Engineer: The target is the Escherichia coli relaxosome protein TraY: MKRFGTRSATGKMVKLKLPVDVESLLIEASNRSGRSRSFEAVIRLKDHLHRYPKFNRAGNIYGKSLVKYLTMRLDDETNQLLIAAKNRSGWCKTDEAADRVIDHLIKFPDFYNSEIFREADKEEDITFNTL

The starting antibody Fv, with heavy (HC) and light (LC) chains each numbered sequentially, is: VH: QVQLQQSGPRLVRPSQTLSLTCAISGDSISNEDVRWSWIRQSPSRGLEWLGRTYYYSSWRNKYAVSVESRITVNPDTSRNQFTLQLNSVTPEDTALYYCARFLLITDYGIVVDYWGQGTLVTVSS VL: QSALTQPASVSGSPGQSITISCTGTSSDDGEDYPVHWYQQHPDKAPKVLLYEVSKRPSGVSSRFSGSKSGNTASLTISGLQAEDQADYHCQSDTDSGPYVFGGGTKLTVL

Predicted starting complex, target first:
């Protein structure tokens, strides 16, 4: 359990850099779910880290376009999982997060609380709710 | 015991390409727990990480933003070595260049545990 | 300009204790990243001195210790000896970019 270097209960701020067309997917998903854009990204990132500890980057499926920035606030567990993931993959933290959020939006266009990954469901093929 | 042996020219003219090689003994370039990097050192900038090549499920590269338009770091698995190519050099690229092995200690920590001997490269007419 | 700030120089007499600081200057430097320390004698490559803030590799004297509070890491050398005269570099990671090194600290033993 980490006791130092951890921000207060407000969490760790992480900046996402998203292509405009991906940001549009996030906005649409957040409108349907009723969550804020930032919270939509956070819950999807957290779920992705639990489902895919070892994530191979998906190919680029979006065109080269202008980018948008979005700030996420991560709890300690999610922040530590993200740092471990980026160290394994060799990407920087913000690129790792963006790649995972993009992949999650593709696999789960809509994401409800009932679809949140649980430890008992941990398998390499974790697509119960991928429709 | 891991050793990193550097080779390459020490004098490069402006606008040309700086090329260095790092030969690895005592480890495999395909070791998934490490990252093979180039670092340079100058009095004005101190130590500066330039980029890396490494194997994790596939070969990957990552470069510092400051040089990413000019740099290539390539593995050579048959010779167990990796190279640095830095294009369009200027006198500001004059520095002591090191190859280095970055070891992944924990899921969130990475440290340089082996350094090459260093190559002082001068960029001058 | 380095994202990690170290004093340019520090001096001390044999037997004294000295401390070298390494301070992150932005949120991008990540307070959650461990800090590593390297010792570099003249004309030699750096060598890892401490890793993950305070851990000593085999063969490194217990006179070298490290700590971190917030965005500031500290390297402490107790019982200063002539052979401790060297450059000391801190290194960490960032959220958006490459690994970063401090500007380096030249330690002079008087």
């Amino acid at each position: 359990m980490k006791r130092f270097g951890t921000r207060s209960a407000t969490g760790k701020m992480v900046k996402l850099k998203l292509p405009v067309d991906v940001e549009s997917l996030l906005i649409e998903a957040s409108n349907r779910s009723g969550r804020s854009r930032s919270f939509e990204a956070v819950i999807r990132l957290k779920d992705h880290l639990h489902r895919y500890p070892k994530f191979n980057r998906a190919g680029n499926i979006y065109g080269k376009s202008l980018v948008k920035y979005l700030t996420m606030r991560l709890d300690d567990e999610t922040n530590q999982l993200l740092i471990a993931a980026k160290n394994r993959s060799g990407w920087c933290k913000t690129d790792e997060a963006a790649d995972r959020v993009i992949d999650h939006l593709i696999k789960f266009p809509d994401f409800y609380n009932s679809e949140i990954f649980r430890e008992a469901d941990k398998e390499e093929d974790i697509t119960f709710n991928t429709l | 015991q891991v050793q990193l042996q550097q080779s390459g020219p020490r004098l490069v003219r402006p606008s040309q390409t700086l090329s260095l090689t790092c030969a690895i003994s005592g480890d495999s370039i395909s070791n998934e727990d490490v990252r093979w990097s180039w670092i340079r050192q100058s009095p004005s900038r101190g130590l500066e990480w330039l980029g890396r090549t490494y194997y994790y499920s596939s070969w990957r590269n990552k470069y510092a933003v400051s040089v990413e338009s000019r740099i290539t770091v390539n593995p050579d698995t048959s010779r167990n070595q990796f190279t640095l190519q830095l294009n369009s050099v200027t006198p500001e690229d004059t520095a002591l260049y090191y190859c280095a092995r970055f070891l992944l200690i924990t899921d969130y920590g990475i440290v340089v545990d082996y350094w090459g001997q260093g190559t002082l490269v001068t960029v001058s007419s | 300009q380095s994202a990690l700030t170290q004093p340019a120089s520090v001096s001390g007499s044999p037997g004294q204790s000295i401390t070298i600081s390494c301070t992150g200057t932005s949120s991008d430097d990540g307070e959650d990243y461990p800090v590593h320390w390297y010792q570099q004698h003249p004309d030699k490559a750096p060598k890892v001195l401490l890793y993950e803030v305070s851990k000593r590799p085999s063969g490194v004297s217990s006179r070298f210790s490290g700590s971190k509070s917030g965005n500031t890491a500290s390297l402490t050398i107790s019982g200063l000896q002539a052979e401790d005269q060297a450059d000391y570099h801190c290194q960490s990671d960032t959220d958006s970019g490459p690994y970063v090194f401090g500007g380096g600290t030249k330690l002079t033993v008087l």

Analyst: All structures and binding changes here come from a model's predictions, not from laboratory measurements.

Engineer: What does D to W at LC position 95, in CDR-L3, do?

Analyst: It ranks lower than the start. Neither design is placed reliably on the target, so contacts cannot say why.

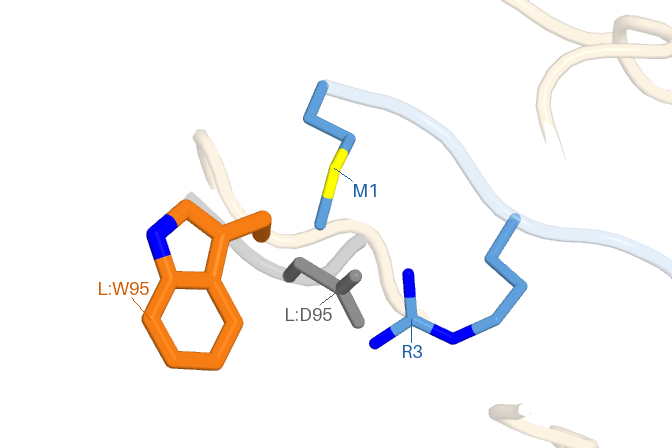
LC D to W at position 95 near target M1 and R3, with the old binder overlaid on the new pose (old side chain gray, new orange, target residues blue). In every panel, a dashed line is a polar contact in that particular model; a bond that most other predictions lack is treated as absent in the text.

Engineer: And next door, S to L at LC position 96?

Analyst: Predicted binding is essentially unchanged. The docking stays uncertain, and serine remains.

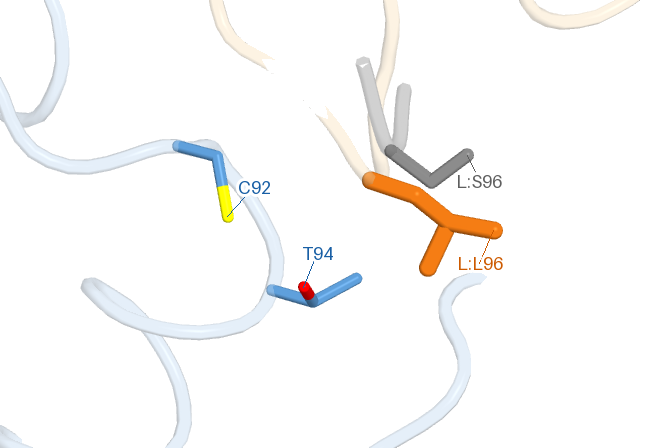
LC S to L at position 96, with target C92 and T94.

Engineer: What about Y to H at HC position 56, in CDR-H2?

Analyst: That variant is inferior by the score. Histidine is smaller and more polar, but there is no dependable pose to interpret.

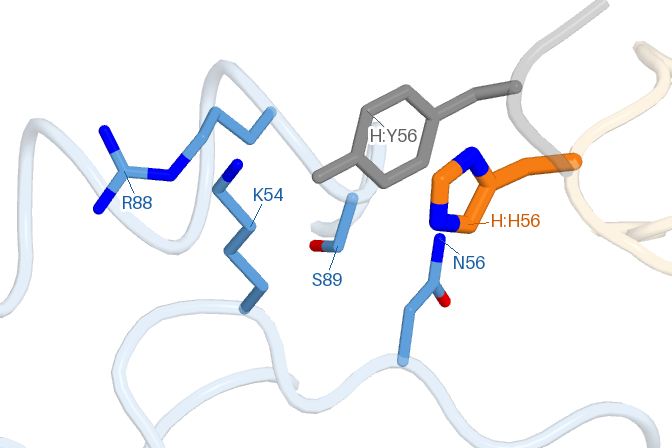
HC Y to H at position 56, with target K54, N56, R88 and S89.

Engineer: And Y to D at the same position?

Analyst: It also ranks lower. Both results may reflect a preference for a larger, less polar ring, though the placement is still unreliable.

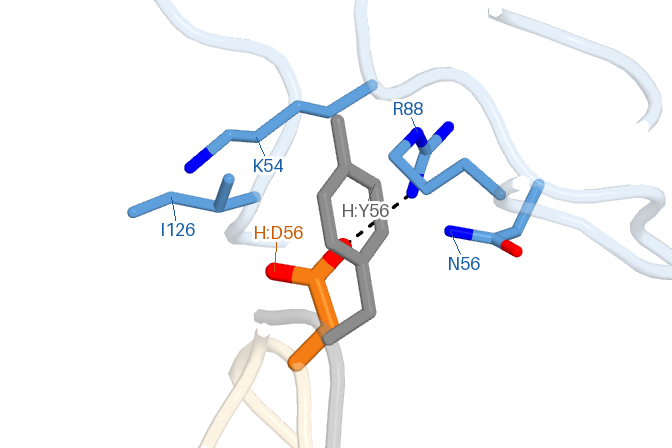
HC Y to D at position 56, overlaid, with target K54, N56, R88 and I126.

Engineer: How does R to H at HC position 52, also in CDR-H2, fare?

Analyst: Predicted binding is probably weaker. Histidine gives up reach and most of the positive charge, but no trustworthy contacts connect that to the result.

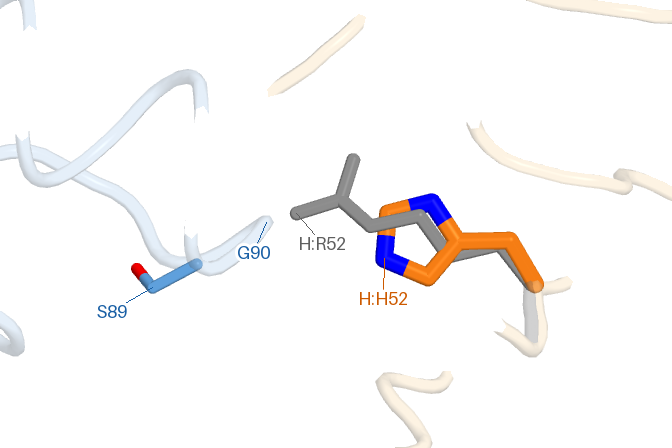
HC R to H at position 52, overlaid, with target S89 and G90.

Engineer: In CDR-H3, what about Y to F at HC position 108?

Analyst: It ranks about level with the start, which remains the current lead. Removing the hydroxyl leaves the docking unresolved.

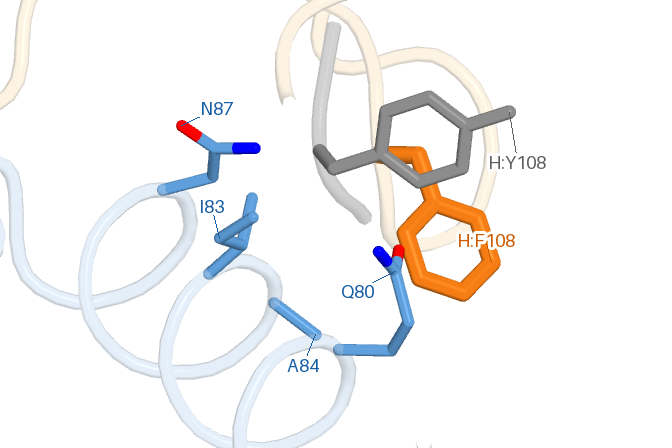
HC Y to F at position 108, with target Q80, I83, A84 and N87.

Engineer: And L to R at HC position 104, in the same loop?

Analyst: This ranks higher and becomes the current lead. The Fv now has a credible pose, with HC R104 lying against target N87 and R88. A long side chain with a polar tip may suit these polar neighbours better than leucine does. Target R88 is also positive, so this is not a charge pairing.

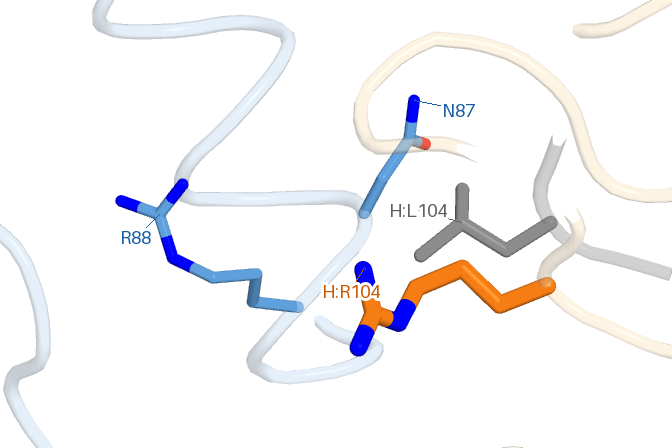
HC L to R at position 104, with target N87 and R88.

Engineer: From that lead, what does D to E at HC position 107 do?

Analyst: It is probably inferior by the score. HC D107 rests against target A84, makes a backbone hydrogen bond to N87 and forms a salt bridge with R88. Glutamate keeps the first two and reaches target I126, but loses the bridge, perhaps because its extra carbon misplaces the charge. Contacts shift elsewhere too, with HC R104 leaving target N87.

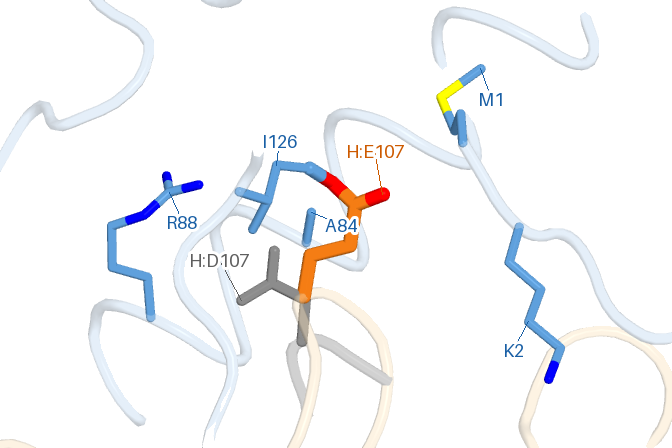
HC D to E at position 107, with target residues including A84, R88 and I126.

Engineer: What about D to L at LC position 95?

Analyst: Predicted binding is far weaker. LC D95 makes backbone-to-backbone hydrogen bonds with target K93 and T94, and both touches and forms a salt bridge with K93. With leucine, the pose becomes uncertain. Since tryptophan also ranks lower, I infer that bulky hydrophobic groups suit this polar spot poorly.

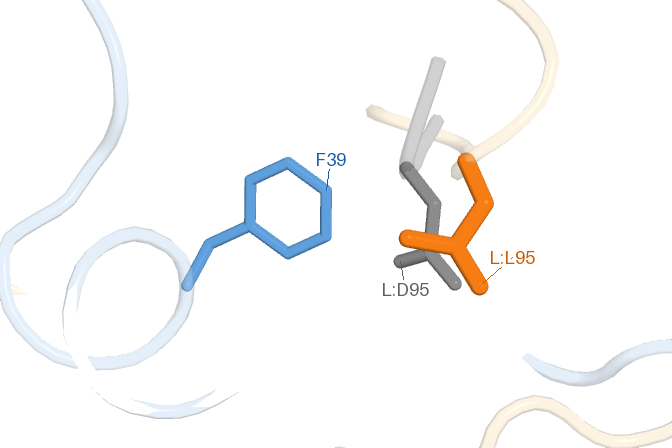
LC D to L at position 95, overlaid, with target F39.

Engineer: And R to W at HC position 104?

Analyst: It ranks far lower. Arginine's contacts with target N87 and R88 give way to an unreliable placement. Leucine and tryptophan both leave the docking unsettled, suggesting that hydrophobic bulk cannot replace a flexible, charged side chain here.

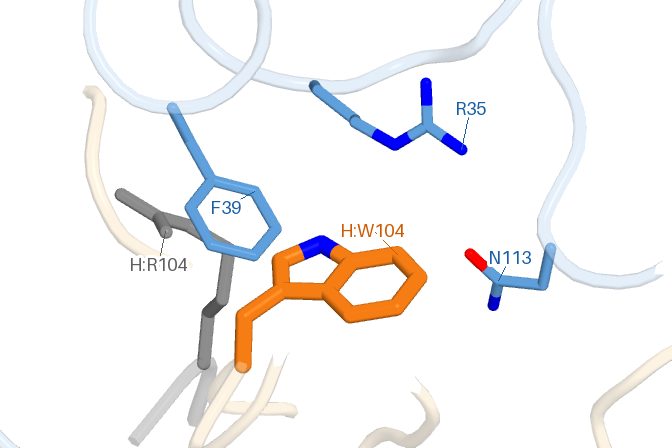
HC R to W at position 104, overlaid, with target R35, F39 and N113.

Engineer: Back in CDR-H2, how does Y to H at HC position 54 compare?

Analyst: The two are comparable by the score, so tyrosine stays. It hydrogen-bonds to the backbone of target S89 and G90, whereas histidine only grazes them. New contacts elsewhere, including HC D33 and L103 against target L131, may offset the loss.

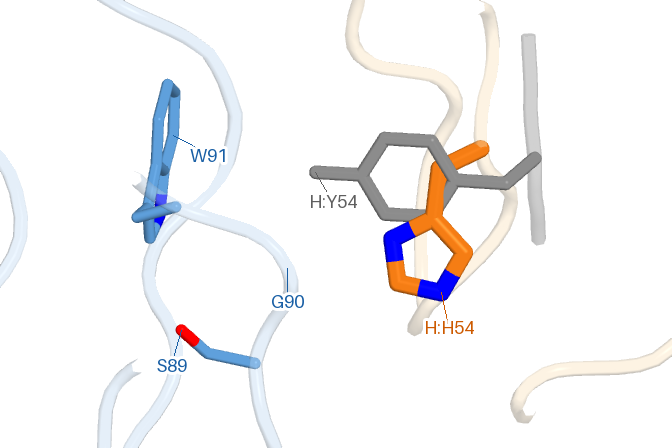
HC Y to H at position 54, with target S89, G90 and W91.

Engineer: What does P to K at LC position 98, in CDR-L3, do?

Analyst: Predicted binding is far stronger, and this becomes the current lead, retaining HC R104. Neither proline nor lysine touches the target consistently. Nearby, LC T94 gains a backbone hydrogen bond to target K86, while LC D95 loses its salt bridge with target K93 and its backbone bond with target T94. The bridge between HC K62 and target D95 also goes. These contacts don't explain so large a gain, though removing proline may let the loop settle differently.

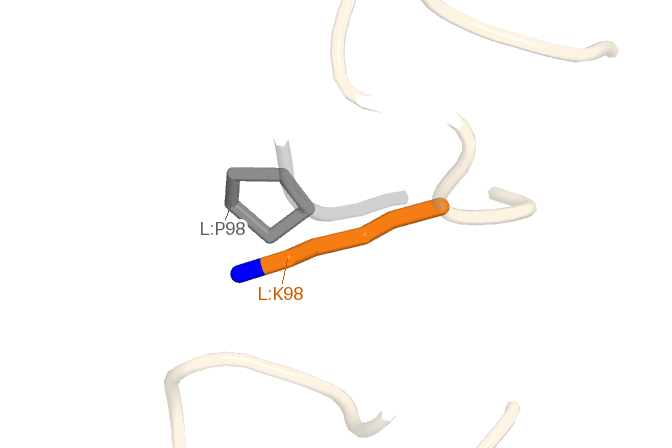
LC P to K at position 98, with no target residue close enough to draw.

Engineer: On that background, what about Y to F at HC position 56?

Analyst: The ranking hardly moves, and tyrosine is kept. Both rings lie against target R88 and S89, with phenylalanine trading target K54 for N56. Among other shifts, HC S57 gains a hydrogen bond to target N56 and HC D107 loses its salt bridge. The hydroxyl appears dispensable.

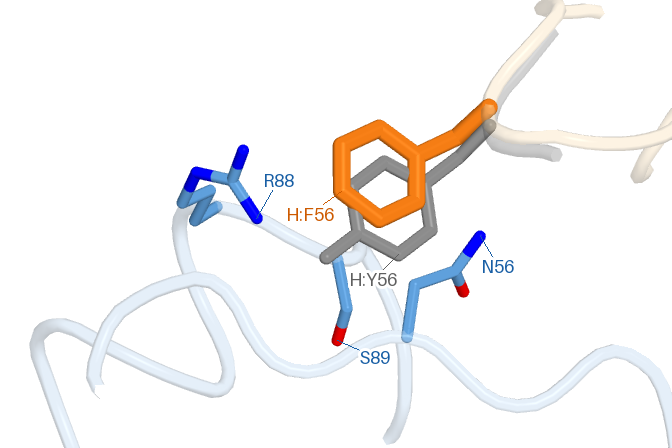
HC Y to F at position 56, overlaid, with target N56, R88 and S89.

Engineer: And D to E at LC position 29, in CDR-L1?

Analyst: Predicted binding is about the same, so the current lead stands. Aspartate forms a salt bridge with target K12, while glutamate finds no lasting partner. That bridge may matter little, or new contacts from HC Y108 to target K2, R3 and F4 may compensate.

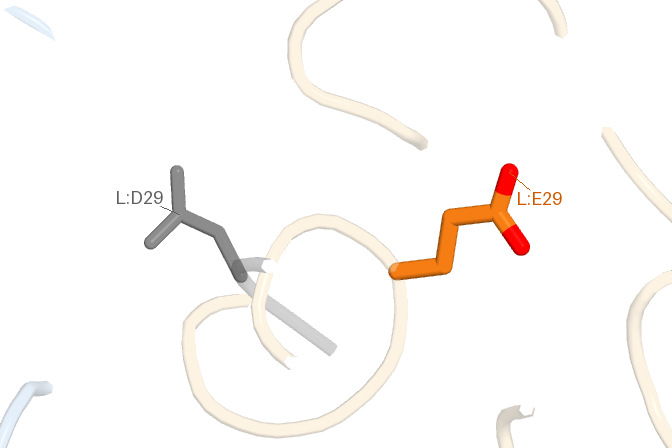
LC D to E at position 29, overlaid, with no target residue close enough to draw.

Engineer: How does Y to H at HC position 56 fare in the current lead?

Analyst: It ranks lower. Histidine keeps target S89 and gains a hydrogen bond to N56, but gives up tyrosine's contacts with K54 and R88. HC R35 also loses its bond to the backbone of target R88. Tyrosine and phenylalanine both lie against that arginine, so a broad ring there may matter more than extra hydrogen bonds, which also fits the aspartate result.

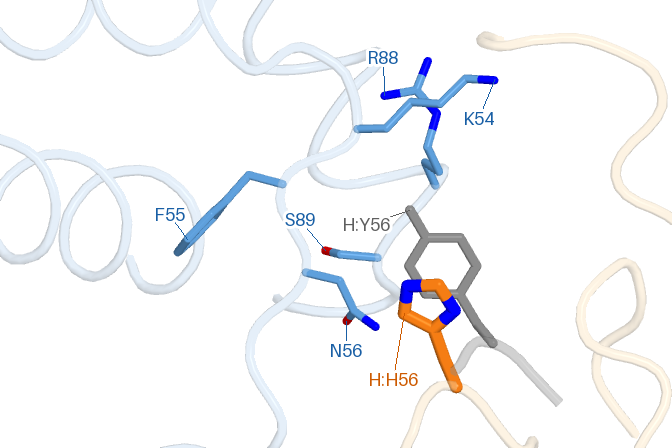
HC Y to H at position 56, with target K54, F55, N56, R88 and S89.

Engineer: And Y to F at HC position 108 in the current lead?

Analyst: This variant is superior by the score and is carried forward. Tyrosine contacts target Q80 and A84, whereas phenylalanine sits against I83 and A84, a nonpolar patch that plausibly suits a ring without a hydroxyl. The same mutation is neutral in the starting design, so its benefit seems to depend on the mutations already present.

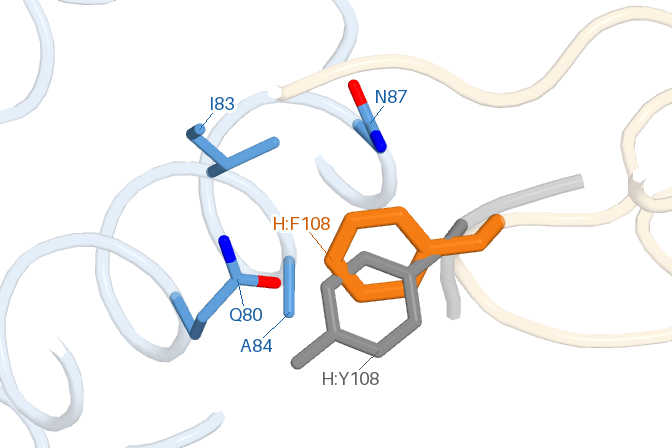
HC Y to F at position 108, with target Q80, I83, A84 and N87.

Engineer: Which design is best overall?

Analyst: The one combining L to R at HC position 104, P to K at LC position 98 and Y to F at HC position 108. It ranks far higher than the start and has a confidently predicted interface.

Its sequence is: VH: QVQLQQSGPRLVRPSQTLSLTCAISGDSISNEDVRWSWIRQSPSRGLEWLGRTYYYSSWRNKYAVSVESRITVNPDTSRNQFTLQLNSVTPEDTALYYCARFLRITDFGIVVDYWGQGTLVTVSS VL: QSALTQPASVSGSPGQSITISCTGTSSDDGEDYPVHWYQQHPDKAPKVLLYEVSKRPSGVSSRFSGSKSGNTASLTISGLQAEDQADYHCQSDTDSGKYVFGGGTKLTVL

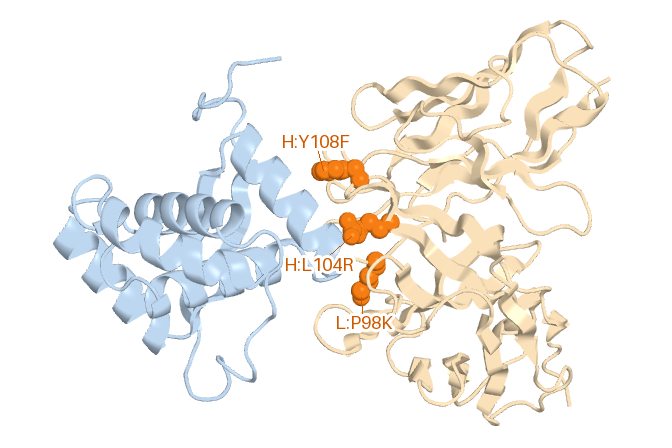
The whole final complex, with the target pale blue, the binder pale orange and side chains that differ from the start as orange spheres.

Engineer: What does this target want from a binder?

Analyst: The predictions favor covering the target from N79 to K93. In CDR-H3, that means a long, charged HC R104 against target R88, a short acidic HC D107 pairing with that same arginine, and a nonpolar HC F108 on target I83 and A84. HC position 56 suits tyrosine or phenylalanine. HC R35, R52 and Y54 hydrogen-bond to the target backbone from R88 to G90, though histidine is tolerated at HC position 54.

Acidic groups meet the target's lysines: HC E32 pairs with K54, LC D32 with K12 and LC D93 with K86, although no variant tests them. LC T94 and D95 supply backbone hydrogen bonds, and lysine is favored over proline at LC position 98 despite making no steady contact.

The predictions disfavor leucine or tryptophan at HC position 104 and LC position 95, histidine or aspartate at HC position 56, and probably histidine at HC position 52 and glutamate at HC position 107.